Side-chain changes in a nanobody designed against a Fur family protein

A phenylalanine on the first helix of the target lay amid the binding site, near the N-terminal methionine. The target was a ferric uptake regulator (Fur family) from an unclassified Hydrogenobaculum, and the binder was a 117-residue nanobody. All structures and outcomes came from computation, with no laboratory measurement.

Target sequence: MKKAFAISKLRELGYKITPQREYVLDLFLNSKEHPSAEALYGMVKERFPYISLSTVYNTLNTLVDIGLAKTIYLEDKTYFDPNMEPHSHFVCEHCGSIYDMEPVSIDLSSVKNDNIARTTSVEVFLYGVCKNCINVKAN

Starting binder: QVQLQESGGGLVQPGGSLRLSCAASGSVGRILIMGWYRQAPGKQRELVAAITYPGSTAYADSVKGRFTISRDNAKNTVYLQMNSLKPEDTAVYYCTALLFGSSEDYWGQGTQVTVSS

Backbone model:
């Protein structure tokens, strides 16, 4: 249903459902990673060399607009997350990998600021060293 | 386990209206997408309409402007208002739901809609 919903919405917005765009949907919606548009574009080019980066971007942005993806803004880069379950992220400072983790809850009951009318979201990021990077260092 | 119960199907004259309902019950968390598929005899099953938890909607071209999907998140219920019905709309209509974090859809038993003079 997720892919069928995305295809129907893309058609409604005037996009053609080409084999290239379908492959973008298949790779992204089944991913357990957090690709940038450029990383996903590189993967799709292996099979469809003439795909444009704009096709990848407008497909991913449509998924965000319809609620099937989220954006992650890290250090001037945008990453896309197909996981809509509430969760937090760990970022390895050595390799840059982004990992899903259980949601980290923050108690906001003591937070007061006269400029805030309402809070609509909270994002938690943990930074450190992943197991892969620490193991390489131990050698 | 999630169970989906459809209601509202039946026989209607061309140009008439029906309203389908589908309630999800059981061990229901939050439902990411609820929707309707239909299958006419000898044809492939097709997406008719779907609605996401935040309220974004998608429709098959053949039903745009005639069908309206809505949902009540508190009741885990999806509705399909079907207006200006045509003989081509005759099919079994299946309710579907995709839970957050799930890769597999849940399906109802289906309800018959027949549009005939």
């Amino acid at each position: 249903m997720k892919k069928a919903f995305a295809i129907s919405k893309l058609r409604e917005l005037g996009y053609k459902i080409t084999p290239q765009r379908e492959y973008v949907l298949d790779l992204f919606l089944n991913s357990k990673e957090h690709p940038s548009a450029e990383a996903l574009y590189g993967m799709v080019k292996e099979r469809f060399p003439y795909i444009s980066l704009s096709t990848v971007y407008n497909t991913l942005n449509t998924l965000v607009d319809i609620g099937l993806a989220k954006t992650i803004y890290l250090e001037d880069k945008t990453y896309f997350d197909p996981n809509m379950e509430p969760h937090s992220h760990f970022v390895c400072e050595h390799c840059g990998s982004i990992y899903d983790m259980e949601p980290v809850s923050i108690d906001l009951s003591s937070v007061k600021n006269d400029n805030i009318a309402r809070t609509t979201s909270v994002e938690v990021f943990l930074y450190g060293v992943c197991k892969n990077c620490i193991n390489v260092k131990a050698n | 386990q999630v169970q989906l119960q459809e209601s509202g199907g039946g026989l209607v004259q061309p140009g008439g209206s029906l309203r389908l309902s589908c309630a999800a019950s059981g061990s229901v968390g939050r439902i990411l997408i609820m929707g309707w598929y239909r299958q006419a005899p000898g044809k492939q099953r097709e997406l008719v309409a779907a609605i996401t938890y935040p309220g974004s909607t998608a429709y098959a071209d053949s039903v745009k402007g005639r069908f309206t999907i809505s949902r009540d998140n508190a009741k885990n219920t999806v509705y399909l208002q079907m207006n200006s019905l045509k003989p081509e709309d005759t099919a079994v209509y299946y309710c579907t739901a995709l839970l957050f974090g799930s890769s597999e859809d849940y399906w109802g038993q289906g309800t018959q809609v027949t549009v005939s003079s």

Numbering was sequential along each chain, without an antibody scheme. Every change was made in the binder, and each variant was compared with the template, the best design up to that point.

The first variant combined Ile33 to Val in CDR1 with Gly101 to Leu in CDR3. Ile33 had rested against target Met1, Lys2 and Leu68, while Gly101 grazed target Glu85. With these changes, the binder was expected to bind far less tightly. No reliable pose emerged, so lost nonpolar contact could not be distinguished from a stiffened CDR3.

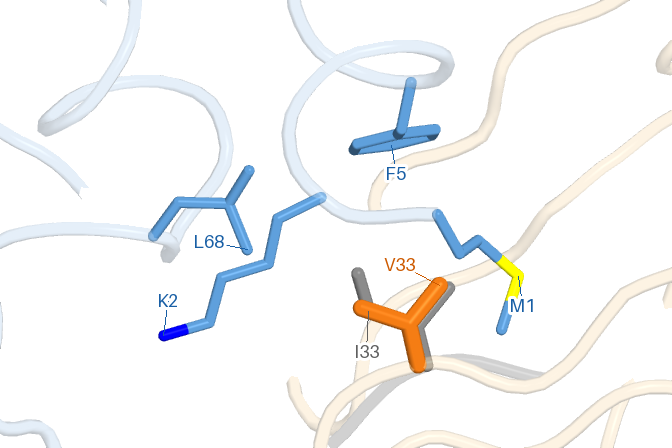
Ile33 to Val near target Met1, Lys2, Phe5 and Leu68, with the old side chain gray, the new one orange and target residues blue. Here and below, any dashes link polar atoms that lie close in one sampled model; the text goes by what most predictions agree on, which may be fewer bonds.

Thr52 in CDR2, which lay against target Phe5, was changed to Tyr. For this binder, the change was predicted to hinder binding severely. The complex could not be modelled with confidence; there was probably too little room for a second ring beside Phe5.

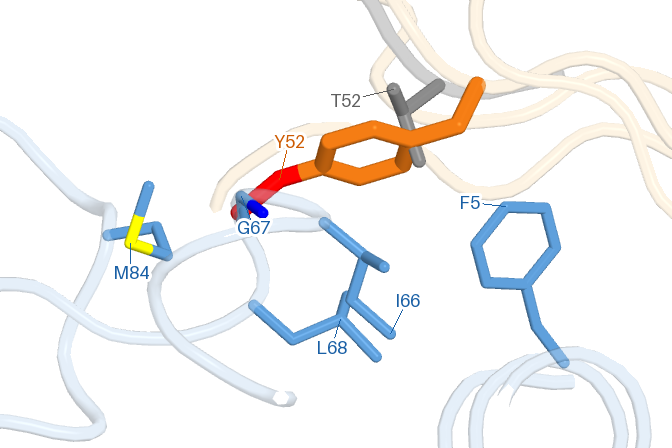
Thr52 to Tyr near target Phe5, Ile66 and Leu68.

Arg30 to Thr in CDR1 was paired with Ala58 to Ser in CDR2. Arg30 had brushed target Pro86, and Ala58 had contacted Phe5. In this variant, the predicted bond with the target was weaker than in the template. Its placement was uncertain. A hydroxyl may have suited the ring less than a plain methyl, although losing the arginine could also have mattered.

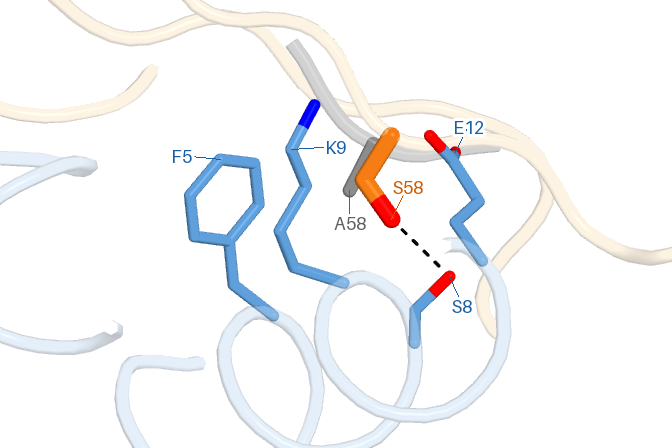
Ala58 to Ser near target Phe5, Ser8 and Lys9.

Binding was evaluated for Ala50 to Thr, at another CDR2 position touching target Phe5, and was predicted to suffer greatly. No dependable pose was found. That so modest an enlargement sufficed suggested a tight fit against the ring.

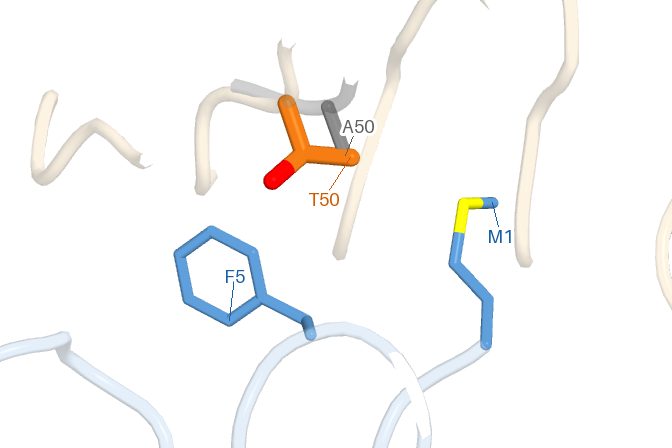
Ala50 to Thr near target Met1 and Phe5.

Gly35 to Ile in CDR1 was combined with Ala50 to Tyr. The glycine had lain at the fringe of target Met1, and the alanine against Phe5. With this pair, the modelled binder appeared to bind less tightly. Its pose was unresolved, but crowding was plausible at either position.

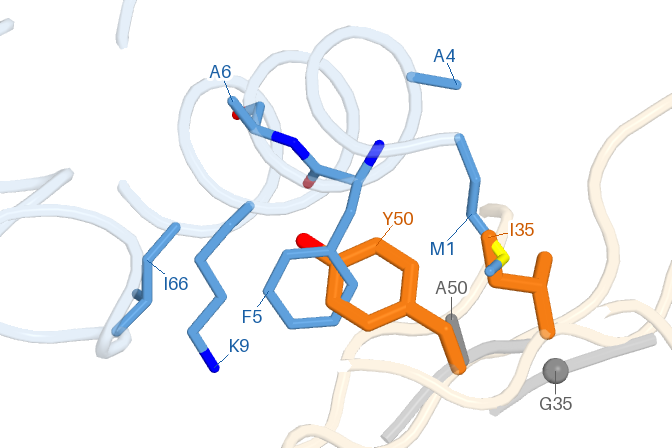
Ala50 to Tyr and Gly35 to Ile, laid onto the template's pose, near target Met1 and Phe5.

Ile33, the neighbor of target Met1, Lys2 and Leu68, was changed to Met. The computed call was essentially no difference, and the template was kept. Met33 touched Met1 and Phe5, binder Arg30 formed a salt bridge with target Glu85, and binder Leu32 left Leu68. Gains and losses seemingly balanced.

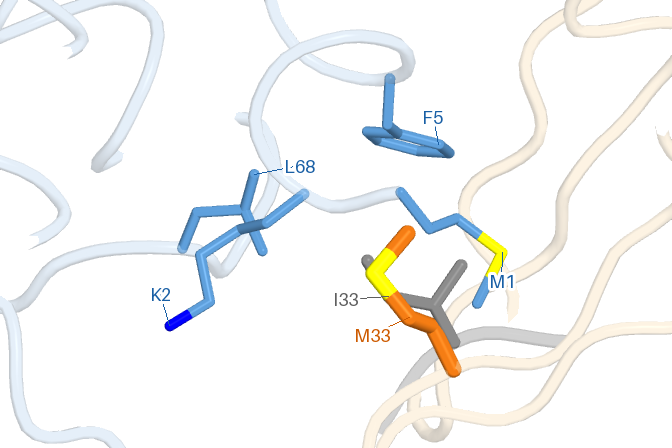
Ile33 to Met near target Met1, Lys2, Phe5 and Leu68.

Arg30 to Tyr, Leu32 to Trp, Ile51 to Tyr and Phe100 to Asn spanned all three CDRs. Arg30 and Ile51 had only skimmed target Pro86 and Phe5, respectively; Leu32 had met Leu68, and Phe100 had covered Met84 and Glu85. The binder was expected to bind much less tightly. The new aromatic bulk may have been hard to accommodate, but without a credible pose no single cause could be assigned.

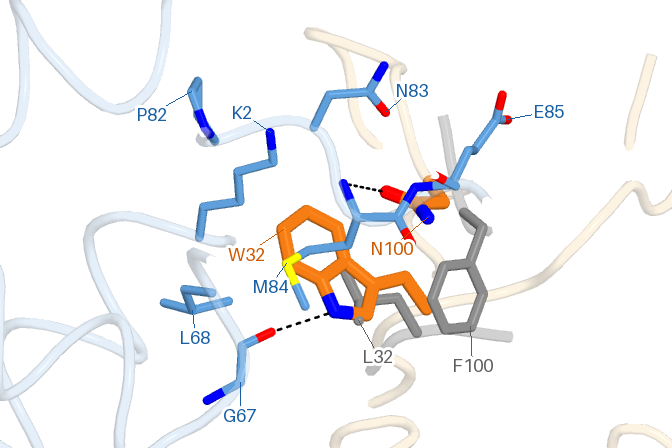
Leu32 to Trp and Phe100 to Asn near target Leu68, Met84 and Glu85.

Ala58 to Pro was joined by Thr96 to Val in CDR3, at positions contacting target Phe5 and Met1, respectively. The pair was predicted to hinder binding strongly, and the binder could not be placed reliably. Proline may have distorted the strand in which the backbones of binder Thr57 and Tyr59 hydrogen-bonded to target Lys9 and Ser8.

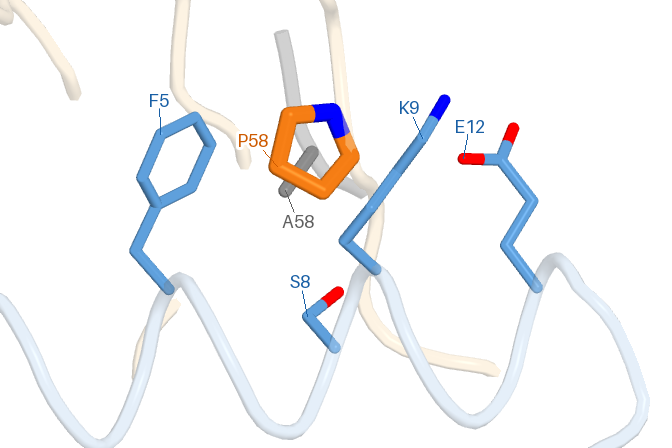
Ala58 to Pro near target Phe5, Ser8 and Lys9.

Thr96 to Val was then paired with Ser56 to Ile in CDR2. Thr96 had touched target Met1, and Ser56 target Ile66. In this variant, the predicted bond was stronger, and it became the template. Ile56 reached both Phe5 and Ile66, and Val96 stayed on Met1, although binder Leu32 lost Leu68. Both changes replaced a hydroxyl-bearing side chain with hydrocarbon beside nonpolar partners, so either could have helped. The tolerance of Val96 here implicated proline in the preceding result.

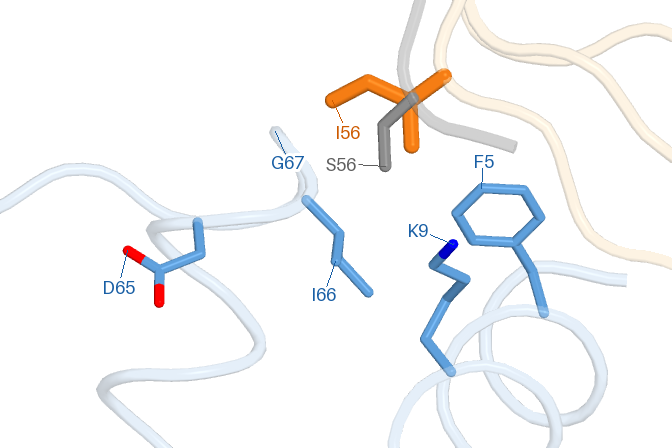
Ser56 to Ile near target Phe5, Lys9 and Ile66.

Ala50 to Asn, Ile51 to Val and Tyr59 to Trp in CDR2 were evaluated together with Val96 to Thr. Ala50 had contacted target Phe5 and Ile51 had grazed it, Tyr59 had bonded through its backbone to Ser8, and Val96 had lain on Met1. Predicted binding was badly hurt, and no convincing complex resulted. Enlargement at position 50 was again a suspect, though not isolated.

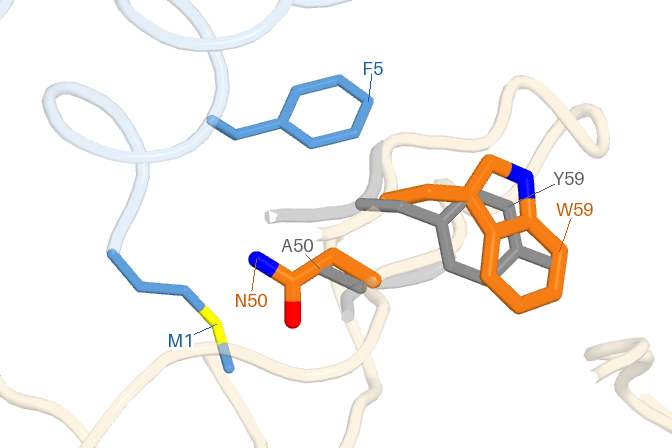
Ala50 to Asn and Tyr59 to Trp, shown with target Met1 and Phe5.

Leu98 in CDR3, which leaned on target Lys2, was changed to Val. The modelled binder appeared to bind more tightly, and the change was carried forward. Val98 contacted Met1 as well as Lys2, and the backbone of binder Ser102 gained a hydrogen bond to Lys2. The shorter side chain probably let CDR3 settle closer to the target's N-terminus.

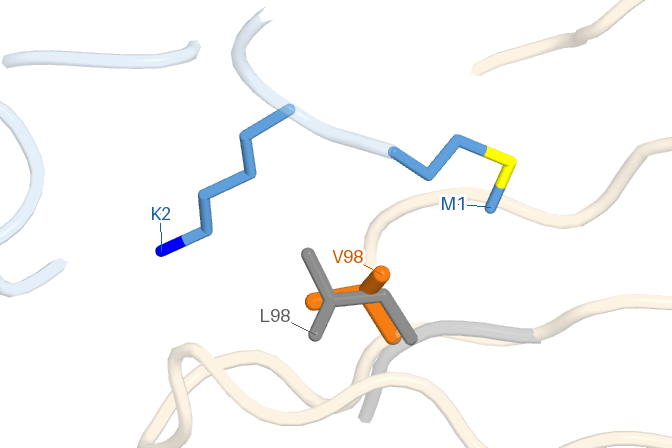
Leu98 to Val near target Met1 and Lys2.

Phe100 to Arg and Ser103 to Asn were made together in CDR3. Phe100 had lain over target Met84 and Glu85, while Ser103 had scarcely reached Lys2 and Leu29. The computed call was better, and both changes entered the template. Arg100 kept the old packing, and its backbone hydrogen-bonded to Lys2 and to the Met84 backbone. Asn103 bonded to target Asn30 and the Leu29 backbone, and binder Arg30 formed a salt bridge with Glu85. The added polar contacts likely contributed, but neither change could be credited alone.

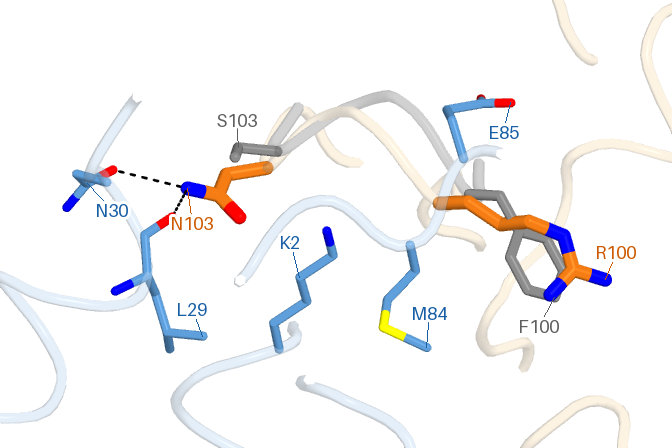
Phe100 to Arg and Ser103 to Asn near target Lys2, Leu29, Asn30, Met84 and Glu85.

The next variant carried Ile56 to Val, Val98 to Leu, Arg100 to Ile and Ser102 to Glu. Ile56 had touched target Phe5 and Ile66, Val98 Met1 and Lys2, and Arg100 Met84 and Glu85; the backbones of Arg100 and Ser102 had bonded to Lys2. The binder was expected to bind less tightly. Val56 kept its partners and added Lys9, and Ile100 retained its packing. However, Leu98 missed Met1, binder Ile33 left Lys2, and the hydrogen bonds from positions 100, 102 and 103 disappeared. Restoring Leu98 plausibly displaced the loop, given the earlier single change there.

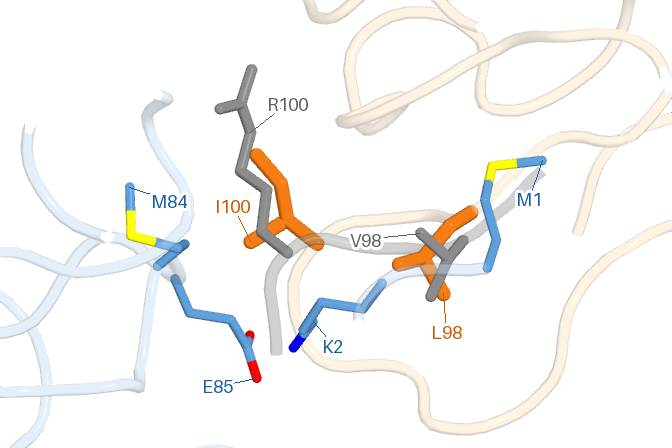
Arg100 to Ile and Val98 to Leu near target Met1, Lys2, Met84 and Glu85.

Thr52 to Ala and Pro54 to Asn in CDR2 accompanied Arg100 to Lys and Ser102 to Glu. Thr52 had contacted target Phe5, Pro54 had lacked a steady partner, Arg100 had lain on Met84 and Glu85, and the backbones at 100 and 102 had bonded to Lys2. The set was predicted to help binding and became the template. Ala52 stayed on Phe5, and Asn54 bonded to the target Ile66 backbone. Lys100 kept its packing without the backbone bonds, while Glu102 preserved the bond to Lys2. Binder Leu32, Tyr53 and Ile56 gained target Lys2, Gly67 and Lys9, respectively. CDR2 may have seated more closely, although individual contributions were unresolved.

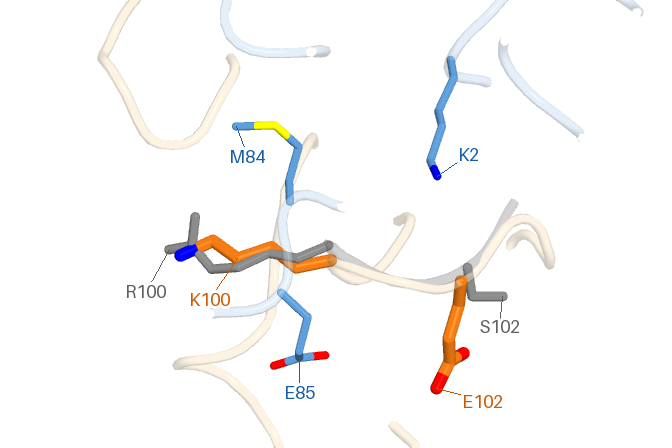
Arg100 to Lys and Ser102 to Glu near target Lys2, Met84 and Glu85.

Ile33 to Leu, Gly35 to Arg, Val96 to Pro and Gly101 to Arg were combined. Ile33 now touched target Met1, Lys2, Phe5 and Leu68. Val96 lay on Met1, Gly35 grazed it, and Gly101 skirted Asn83 to Glu85. In this variant, the predicted bond was far weaker, with no trustworthy pose. A bulky charge or a proline could each have disrupted the nonpolar surroundings of Met1.

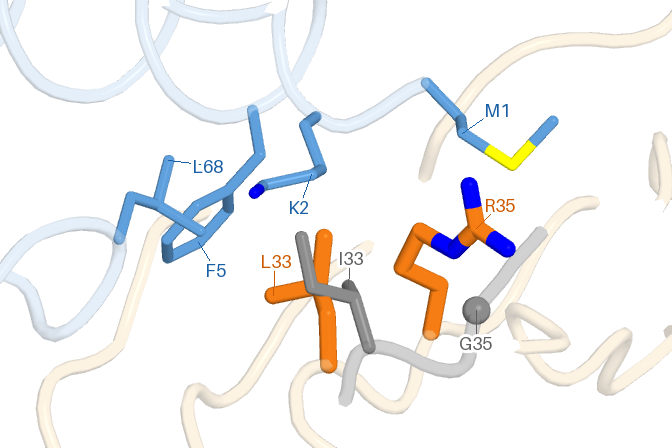
Ile33 to Leu and Gly35 to Arg near target Met1, Lys2, Phe5 and Leu68.

Binding was evaluated for Gly35 to Asn with Tyr53 to Leu in CDR2. Gly35 had bordered target Met1, and Tyr53 had rested on Gly67 and Met84. The pair was predicted to hurt binding greatly and left the pose undetermined. Either crowding near Met1 or loss of the flat ring could have been responsible.

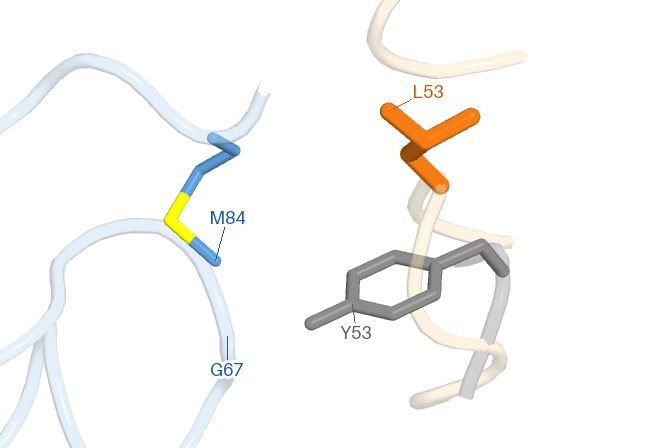
Tyr53 to Leu near target Gly67 and Met84.

The best design was therefore the variant that introduced Ala52, Asn54, Lys100 and Glu102 while inheriting Ile56, Val96, Val98 and Asn103. It was predicted to bind far better than the starting nanobody, with a confidently modelled interface.

Final binder: QVQLQESGGGLVQPGGSLRLSCAASGSVGRILIMGWYRQAPGKQRELVAAIAYNGITAYADSVKGRFTISRDNAKNTVYLQMNSLKPEDTAVYYCVAVLKGENEDYWGQGTQVTVSS

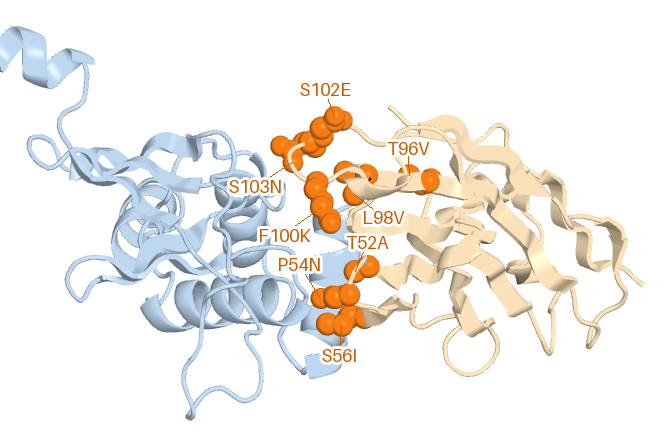
The final complex, with the target pale blue, the binder pale orange and side chains differing from the start as orange spheres.

Overall, the predictions favored a close, largely nonpolar fit around target Phe5 and Met1. Phe5 was best served by small binder residues at 50, 52 and 58, all alanine in the end, flanked by Ile33 and Ile56. Met1 was accommodated by Ile33, framework Tyr37, Val96 and Val98, with Asp105 bonding to its backbone; valine over leucine at 98 was the only gain isolated. At the rim, the favored design placed Tyr53 and a long basic residue at 100 against target Met84, and asparagines at 54 and 103 within hydrogen-bonding reach. It also kept backbone bonds from 57, 59 and 102, and salt bridges from binder Arg30 and Lys64 to target Glu85 and Glu12. The clearest things to avoid were enlarging Ala50 and placing a bulky ring at 52. Replacing Gly35, Ala58 or Gly101 was also disfavored, though only in combination with other changes.